Mutating a nanobody against a secreted protein

The target is a secreted protein, or possibly one domain of it: MKNWLLAVGLLAIGGQALAAAKPCEELKSEIDAKLKAKGVSGYSLEVVDKGAAGSAKVVGTCDGGRKEIVYSRK

The starting nanobody, numbered sequentially along its chain, is: QVQLQESGGGLVQAGGSLRLSCAASGILLALYDLAWYRQTPGKQRERIAIIKDDDSIEYVDSVKGRFTISRDDAKNTMYLQMNSLIPEDTAVYYCNLGNPYQPGGPEFWGRGTQVTVSS

All structures and outcomes here come from computation, and none has been measured in an experiment.

What happens when the nanobody takes L31F in CDR1 and Q102W in CDR3?

The candidate ranks lower than the starting design, which remains the baseline. L31 nestles among the target's helix residues I31, K34 and L35 and its strand residue V59, whereas phenylalanine keeps only I31 and V59. Tryptophan shifts position 102 from target V59 and G60 to V58 and T61. Binder Y101 gains a hydrogen bond to target K34, but binder D53 loses its backbone hydrogen bond to that lysine, and binder P103 leaves target A19. The rings may be too bulky, though their effects cannot be separated here.

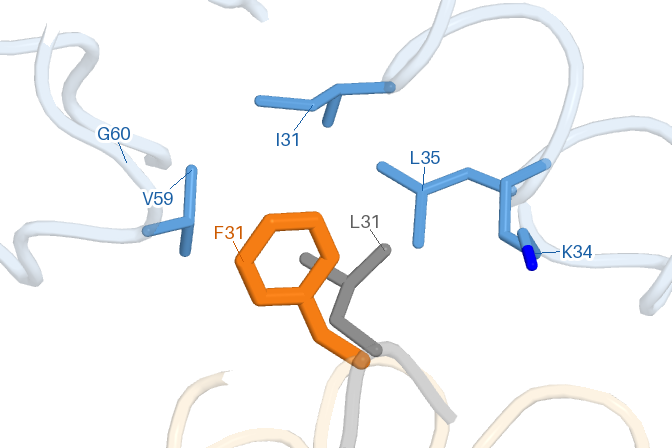
L31F beside target I31, K34, L35 and V59, with the old side chain gray, the new one orange and target residues blue. These views use one predicted model apiece and draw its polar contacts as dashes; the text goes by what most predictions agree on, which may be fewer bonds.

How does A30E/P103V, also spanning CDR1 and CDR3, compare?

Predicted affinity is lower, and the baseline stays. A30 only grazes target K34 and K38, while the longer glutamate lies against K38 and V40 without forming a salt bridge. Valine at 103 gives up proline's contact with target A19 and makes a backbone hydrogen bond to target T61. Either mutation could be responsible for the decline.

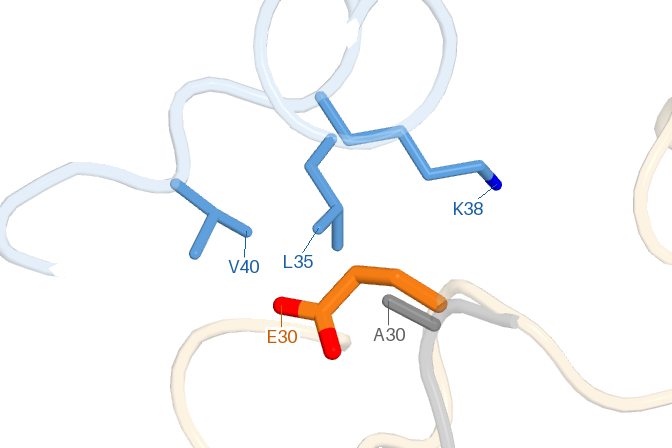
A30E with target L35, K38 and V40.

What does N99H do in CDR3?

This candidate ranks much lower and is dropped. N99 hydrogen-bonds to the backbone of target V59, on a strand. With histidine the nanobody has no reliable modelled placement, so new contacts cannot be read. Histidine can form hydrogen bonds too, but its ring probably cannot match the geometry of asparagine's small amide.

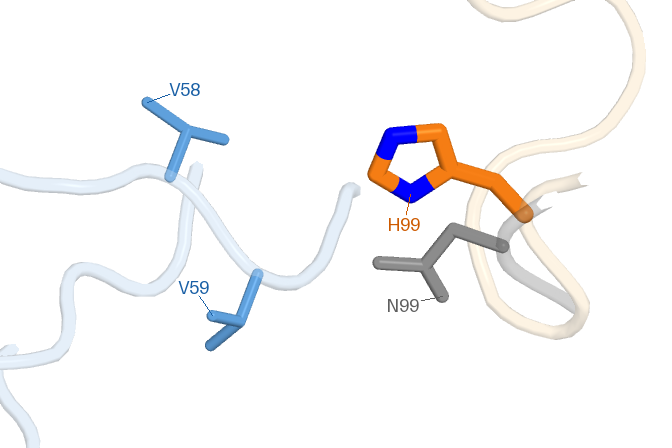
N99H laid onto the earlier design's pose, near target V58 and V59.

And N99V at the same position?

Again the candidate ranks far below the baseline, with no trustworthy pose. Valine is close to asparagine in size, but its side chain cannot hydrogen-bond to the backbone of target V59. Together with histidine, it suggests that this spot needs both a compact shape and a polar group.

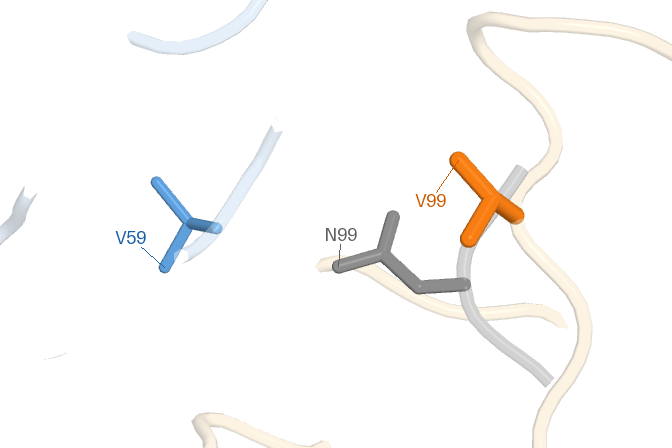
N99V next to target V59.

What comes of A30Q in CDR1?

Predicted affinity is much lower, and alanine stays. A30 has only a glancing contact with target K34 and K38, yet with glutamine the complex cannot be modelled with confidence. The contacts do not explain this, especially as the similarly sized glutamate retained a pose in A30E/P103V.

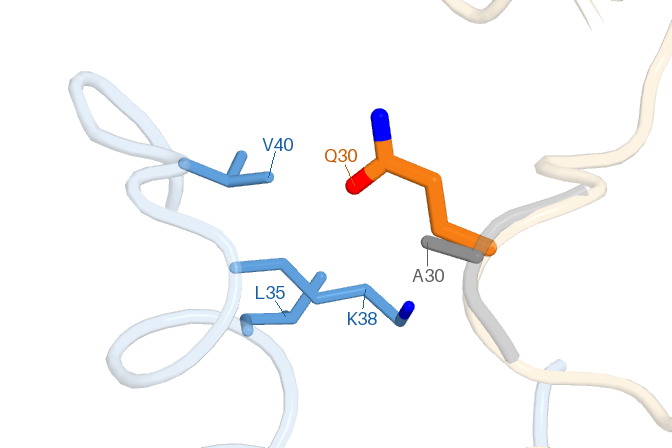
A30Q with target L35, K38 and V40.

How does the positive charge of Q102R fare?

The ranking is about the same, so the baseline is unchanged. Q102 rests on target V59 and G60. Arginine keeps these and adds V58, while binder P103 loses touch with target A19. The gain and the loss may cancel, and the charge finds no salt-bridge partner.

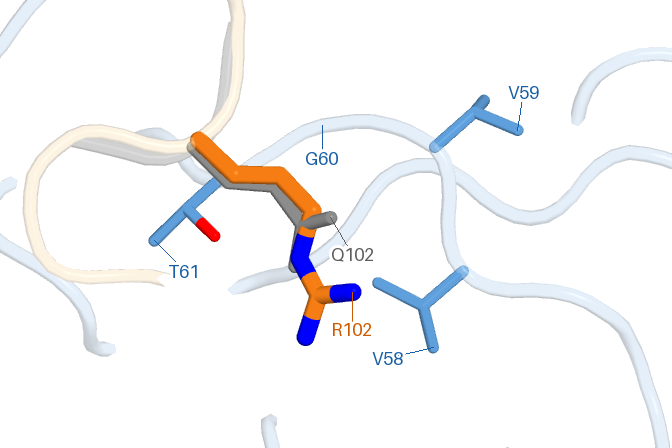
Q102R along target V58, V59, G60 and T61.

What about two charged residues at once, in L28D/N99K?

The candidate ranks far lower, has no dependable pose and is set aside. Aspartate replaces a CDR1 leucine that leans on the ring of target Y71, and lysine replaces the asparagine bonded to the backbone of target V59. Since the other N99 mutations were so costly alone, this result says little about position 28.

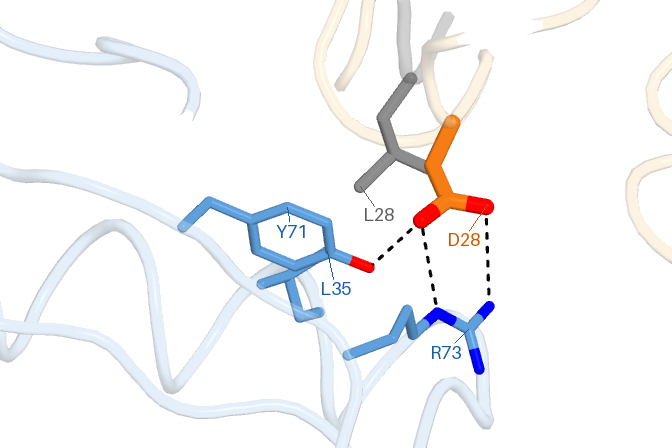
L28D near target L35, Y71 and R73.

What is the effect of shortening a CDR1 side chain with L31V?

The modelled interaction gets weaker, and leucine is retained. Valine still touches target L35 and V59 but no longer reaches I31 or K34, and binder D53 loses its backbone hydrogen bond to K34. Valine is hydrophobic too, but apparently too short to span the space between helix and strand.

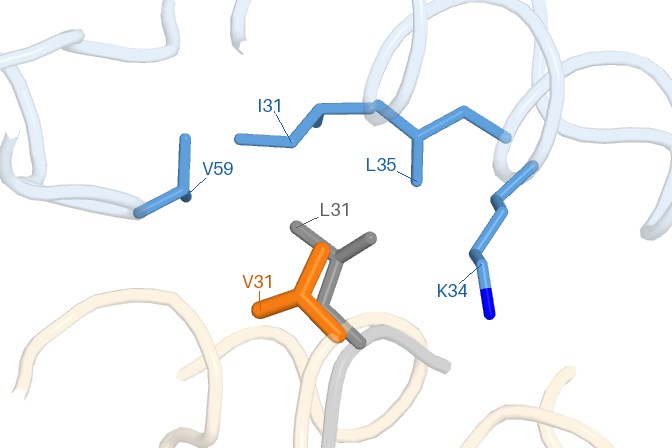
L31V among target I31, K34, L35 and V59.

What does G98I, near the start of CDR3, bring?

This candidate ranks higher and becomes the baseline. Neither glycine nor isoleucine makes a lasting contact with the target, so the contacts offer no direct explanation. Glycine allows great backbone freedom, and isoleucine may steady the loop that presents binder N99 and Y101.

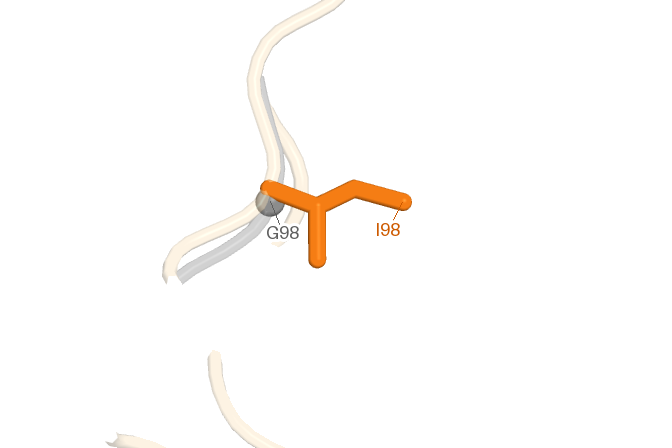
G98I, with no target residue close enough to be drawn.

With G98I in place, how does L28S/Y101N perform?

It ranks much lower, and no convincing complex emerges, so the baseline holds. In that baseline, L28 touches target Y71 and, in CDR3, Y101 covers target L27 and I31 while its backbone hydrogen-bonds to the backbone of target T61. Small polar residues would probably leave these hydrophobic surfaces uncovered, but the share of each mutation is unknown.

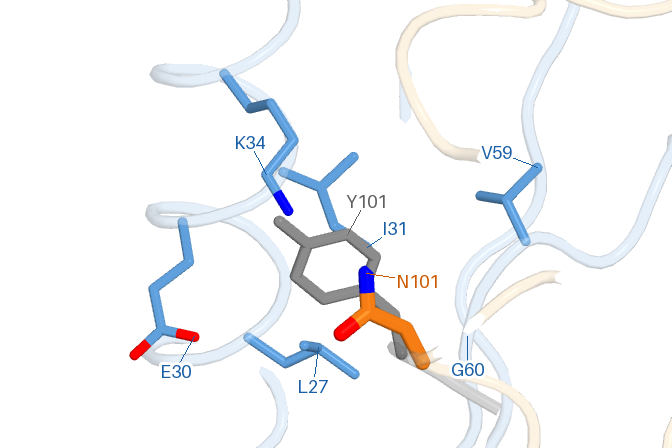
Y101N near target L27, E30, I31, K34, V59 and G60.

What does Q102R do on the G98I background?

Predicted affinity is essentially unchanged, and glutamine stays. Here both glutamine and arginine lie against target V58 and G60, and binder P103 again loses target A19. This stretch of strand seems indifferent to the added length and charge.

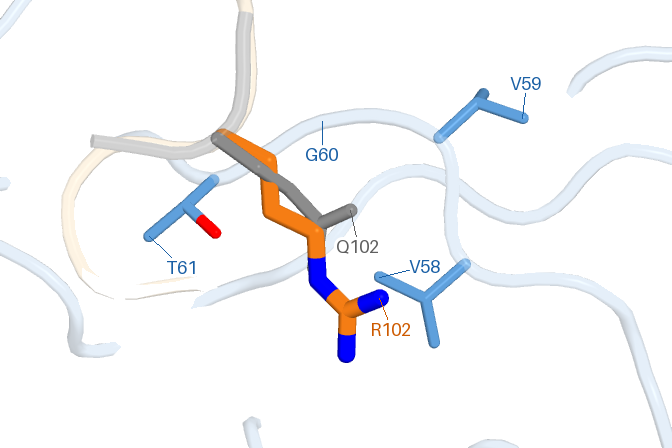
Q102R with target V58, V59, G60 and T61.

And the shorter amide of Q102N?

It ranks about level with the baseline and is not adopted. Asparagine trades target V58 for V59, keeps G60 and adds a hydrogen bond to target T61. A new hydrogen bond need not be a net gain, perhaps because the groups involved must give up bonds to water.

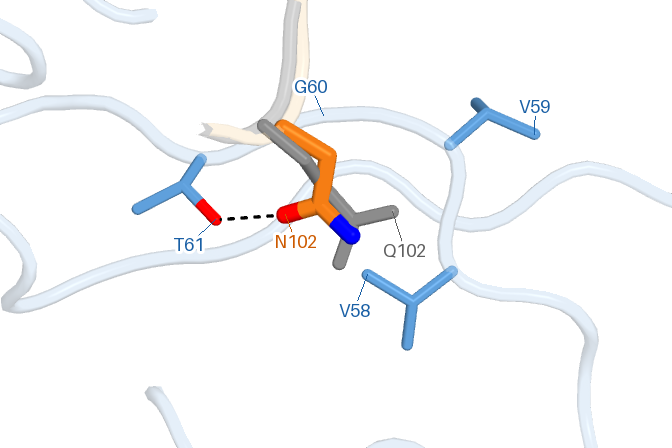
Q102N with target V58, V59, G60 and T61.

What happens with L31F as the only mutation to the baseline?

The nanobody is predicted to bind much more weakly, so leucine remains. Phenylalanine keeps target I31, L35 and V59 and reaches Y71, but loses K34. Binder D53 also loses its backbone hydrogen bond to K34, and binder D55 its salt bridge with target K38. The ring plausibly shifts the nanobody enough to loosen CDR2 from the helix.

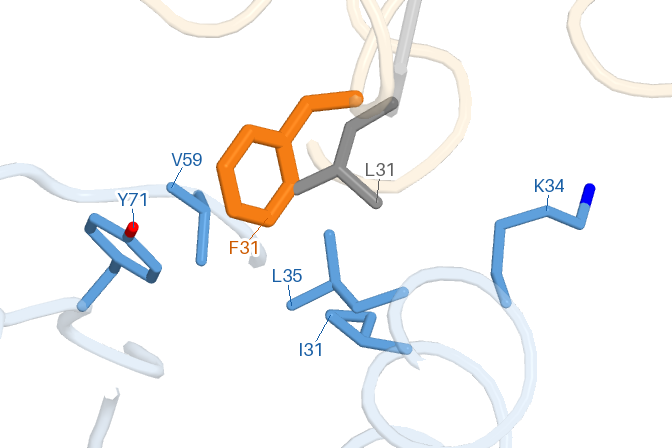
L31F among target I31, K34, L35, V59 and Y71.

How does P103S compare in CDR3?

The candidate ranks lower and is not kept. Like valine earlier, serine exchanges the contact with target A19 for a backbone hydrogen bond to target T61. Proline's rigid ring may matter for loop shape more than for that contact, since Q102R lost A19 with no clear penalty.

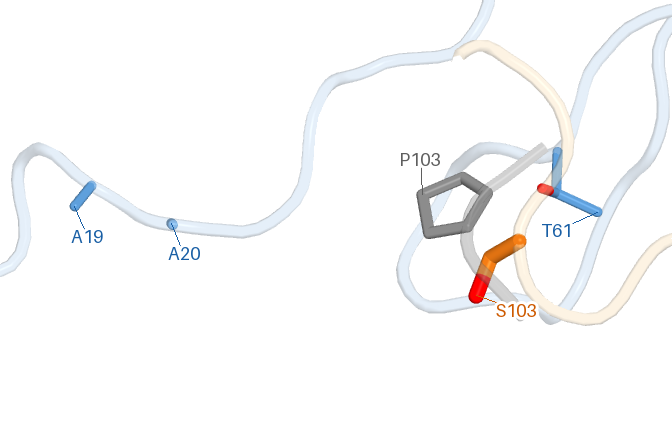
P103S near target A19, A20 and T61.

What does L31V do in the presence of G98I?

The modelled interaction gets much weaker, leaving the baseline as it is. Of leucine's partners, target I31, K34, L35 and V59, valine keeps only V59. Binder Y101 gains a hydrogen bond to K34, but binder D53 loses its backbone bond there and binder Q102 leaves target G60. Both the larger and the smaller replacement disturb D53, suggesting that leucine's fit helps position CDR2.

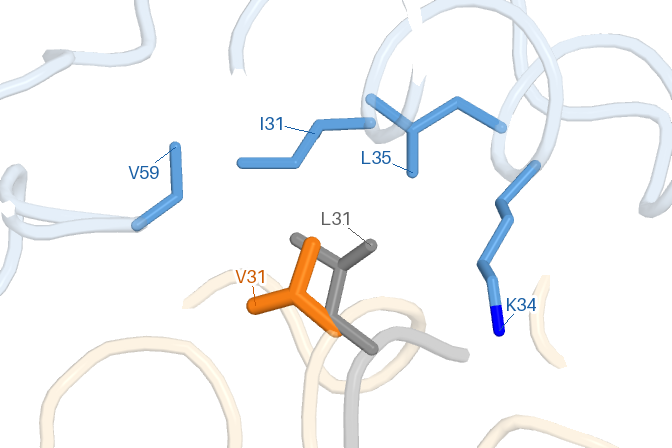
L31V with target I31, K34, L35 and V59.

How does threonine fare, in Q102T?

Predicted affinity is far lower, and the mutation is discarded. Threonine keeps target G60 but loses V58, while binder P103 comes off target A19 and binder D53 loses its backbone hydrogen bond to target K34. Short length alone is an unlikely cause, since asparagine was tolerated. Threonine's branching next to the backbone may distort the loop.

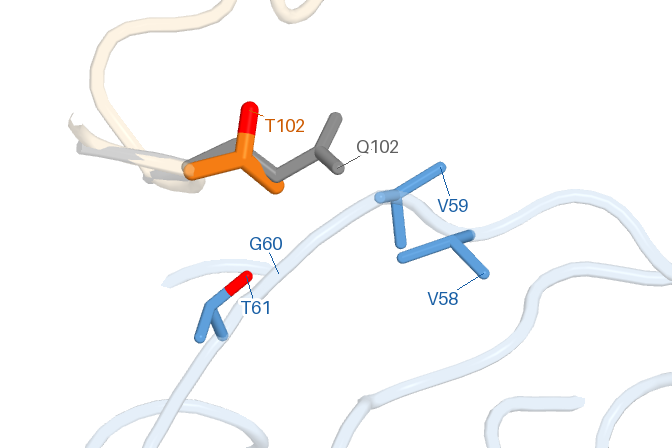
Q102T along target V58, V59, G60 and T61.

What follows when D53N removes a negative charge from CDR2?

The candidate is predicted to bind more tightly and becomes the new baseline. Aspartate has a salt bridge with target K34 and backbone hydrogen bonds to K34 and K38. Asparagine retains the backbone bonds and rests against K34 without the salt bridge. A neutral amide may be cheaper to shield from water, or may ease repulsion from the binder's neighbouring D54 and D55.

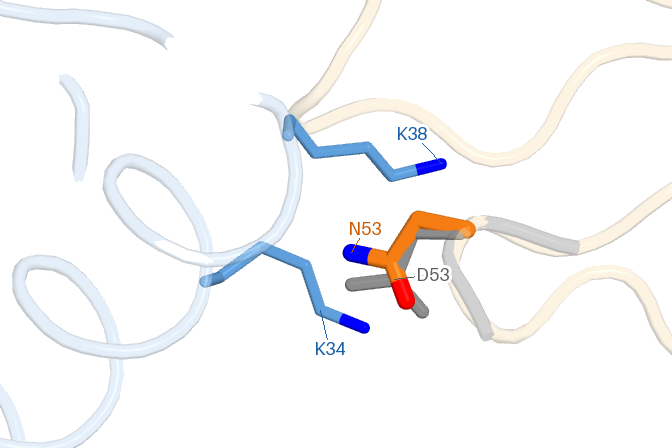
D53N beside target K34 and K38.

On the D53N/G98I baseline, what is the result of Y101H?

It ranks far lower, so tyrosine stays. Histidine keeps target L27 and I31 and the backbone pairing with T61, and also touches K34. Binder N53 swaps its backbone hydrogen bond to K34 for another hydrogen bond to that residue. So little is lost that the contacts hardly explain the drop, though a smaller, more polar ring may cover L27 and I31 less well.

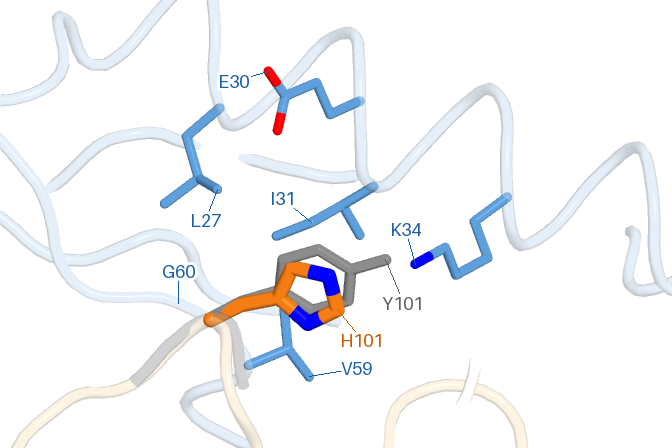
Y101H near target L27, E30, I31, K34, V59 and G60.

What do the CDR1 mutations L28V/A30P do together?

The modelled interaction gets stronger, and both are carried forward. Valine keeps target Y71 and touches V59 in place of L35. Proline lies against target K38, as alanine does in this baseline, and binder P103 gains contact with target A20. Proline may stiffen CDR1 while valine fits against the strands, but neither was tried alone, so the credit belongs to the pair.

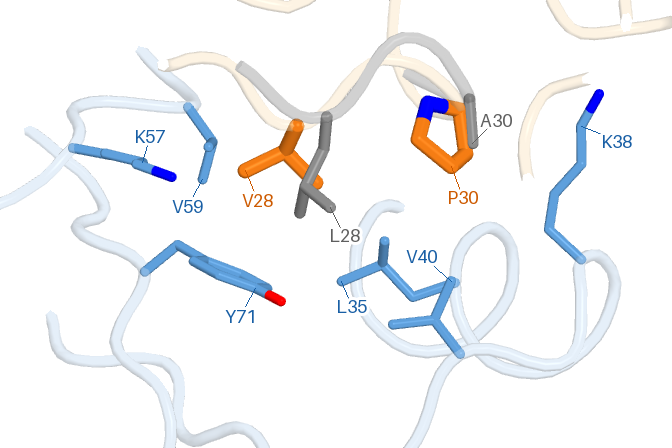
L28V/A30P near target L35, K38, V40, K57, V59 and Y71.

Which design ranks highest overall?

The nanobody carrying L28V/A30P/D53N/G98I ranks far above the start, with a confidently predicted interface. Its sequence is: QVQLQESGGGLVQAGGSLRLSCAASGIVLPLYDLAWYRQTPGKQRERIAIIKNDDSIEYVDSVKGRFTISRDDAKNTMYLQMNSLIPEDTAVYYCNLINPYQPGGPEFWGRGTQVTVSS

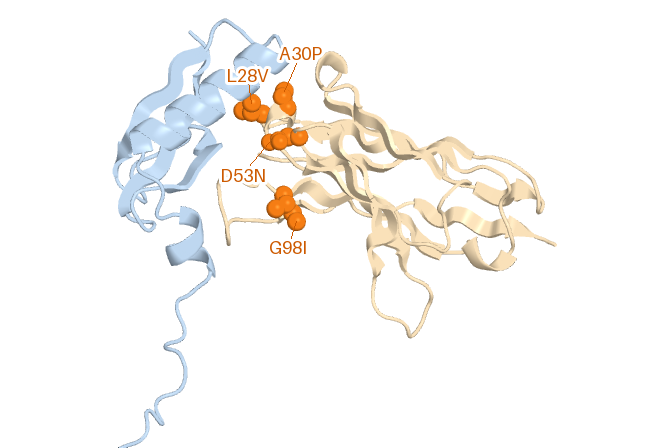
The final complex, with the target pale blue, the binder pale orange and side chains that differ from the start as orange spheres.

What does this target want from a binder?

The predictions favor closely fitted hydrophobic side chains where its helices meet its strands. Binder position 31 does best with leucine against target I31, K34, L35 and V59, and position 101 with tyrosine over target L27 and I31, its backbone paired with T61. Position 99 favors asparagine's small amide, bonded to the backbone of target V59. Valine at 28, against target V59 and Y71, is favored together with proline at 30.

At the target's lysines, neutral asparagine is preferred to aspartate at binder position 53, while binder D55 and framework D73 form salt bridges with target K38, despite the like charge of binder R71 nearby. Isoleucine at 98 and proline at 103 are favored, possibly for shaping CDR3. Position 102 accepts glutamine, asparagine or arginine about equally.

The predictions argue against phenylalanine or valine at 31, replacing N99, a smaller polar residue at 101, glutamine at 30, threonine at 102 and serine at 103. Extra contacts bring no dependable gain in predicted affinity when they disturb the fit elsewhere.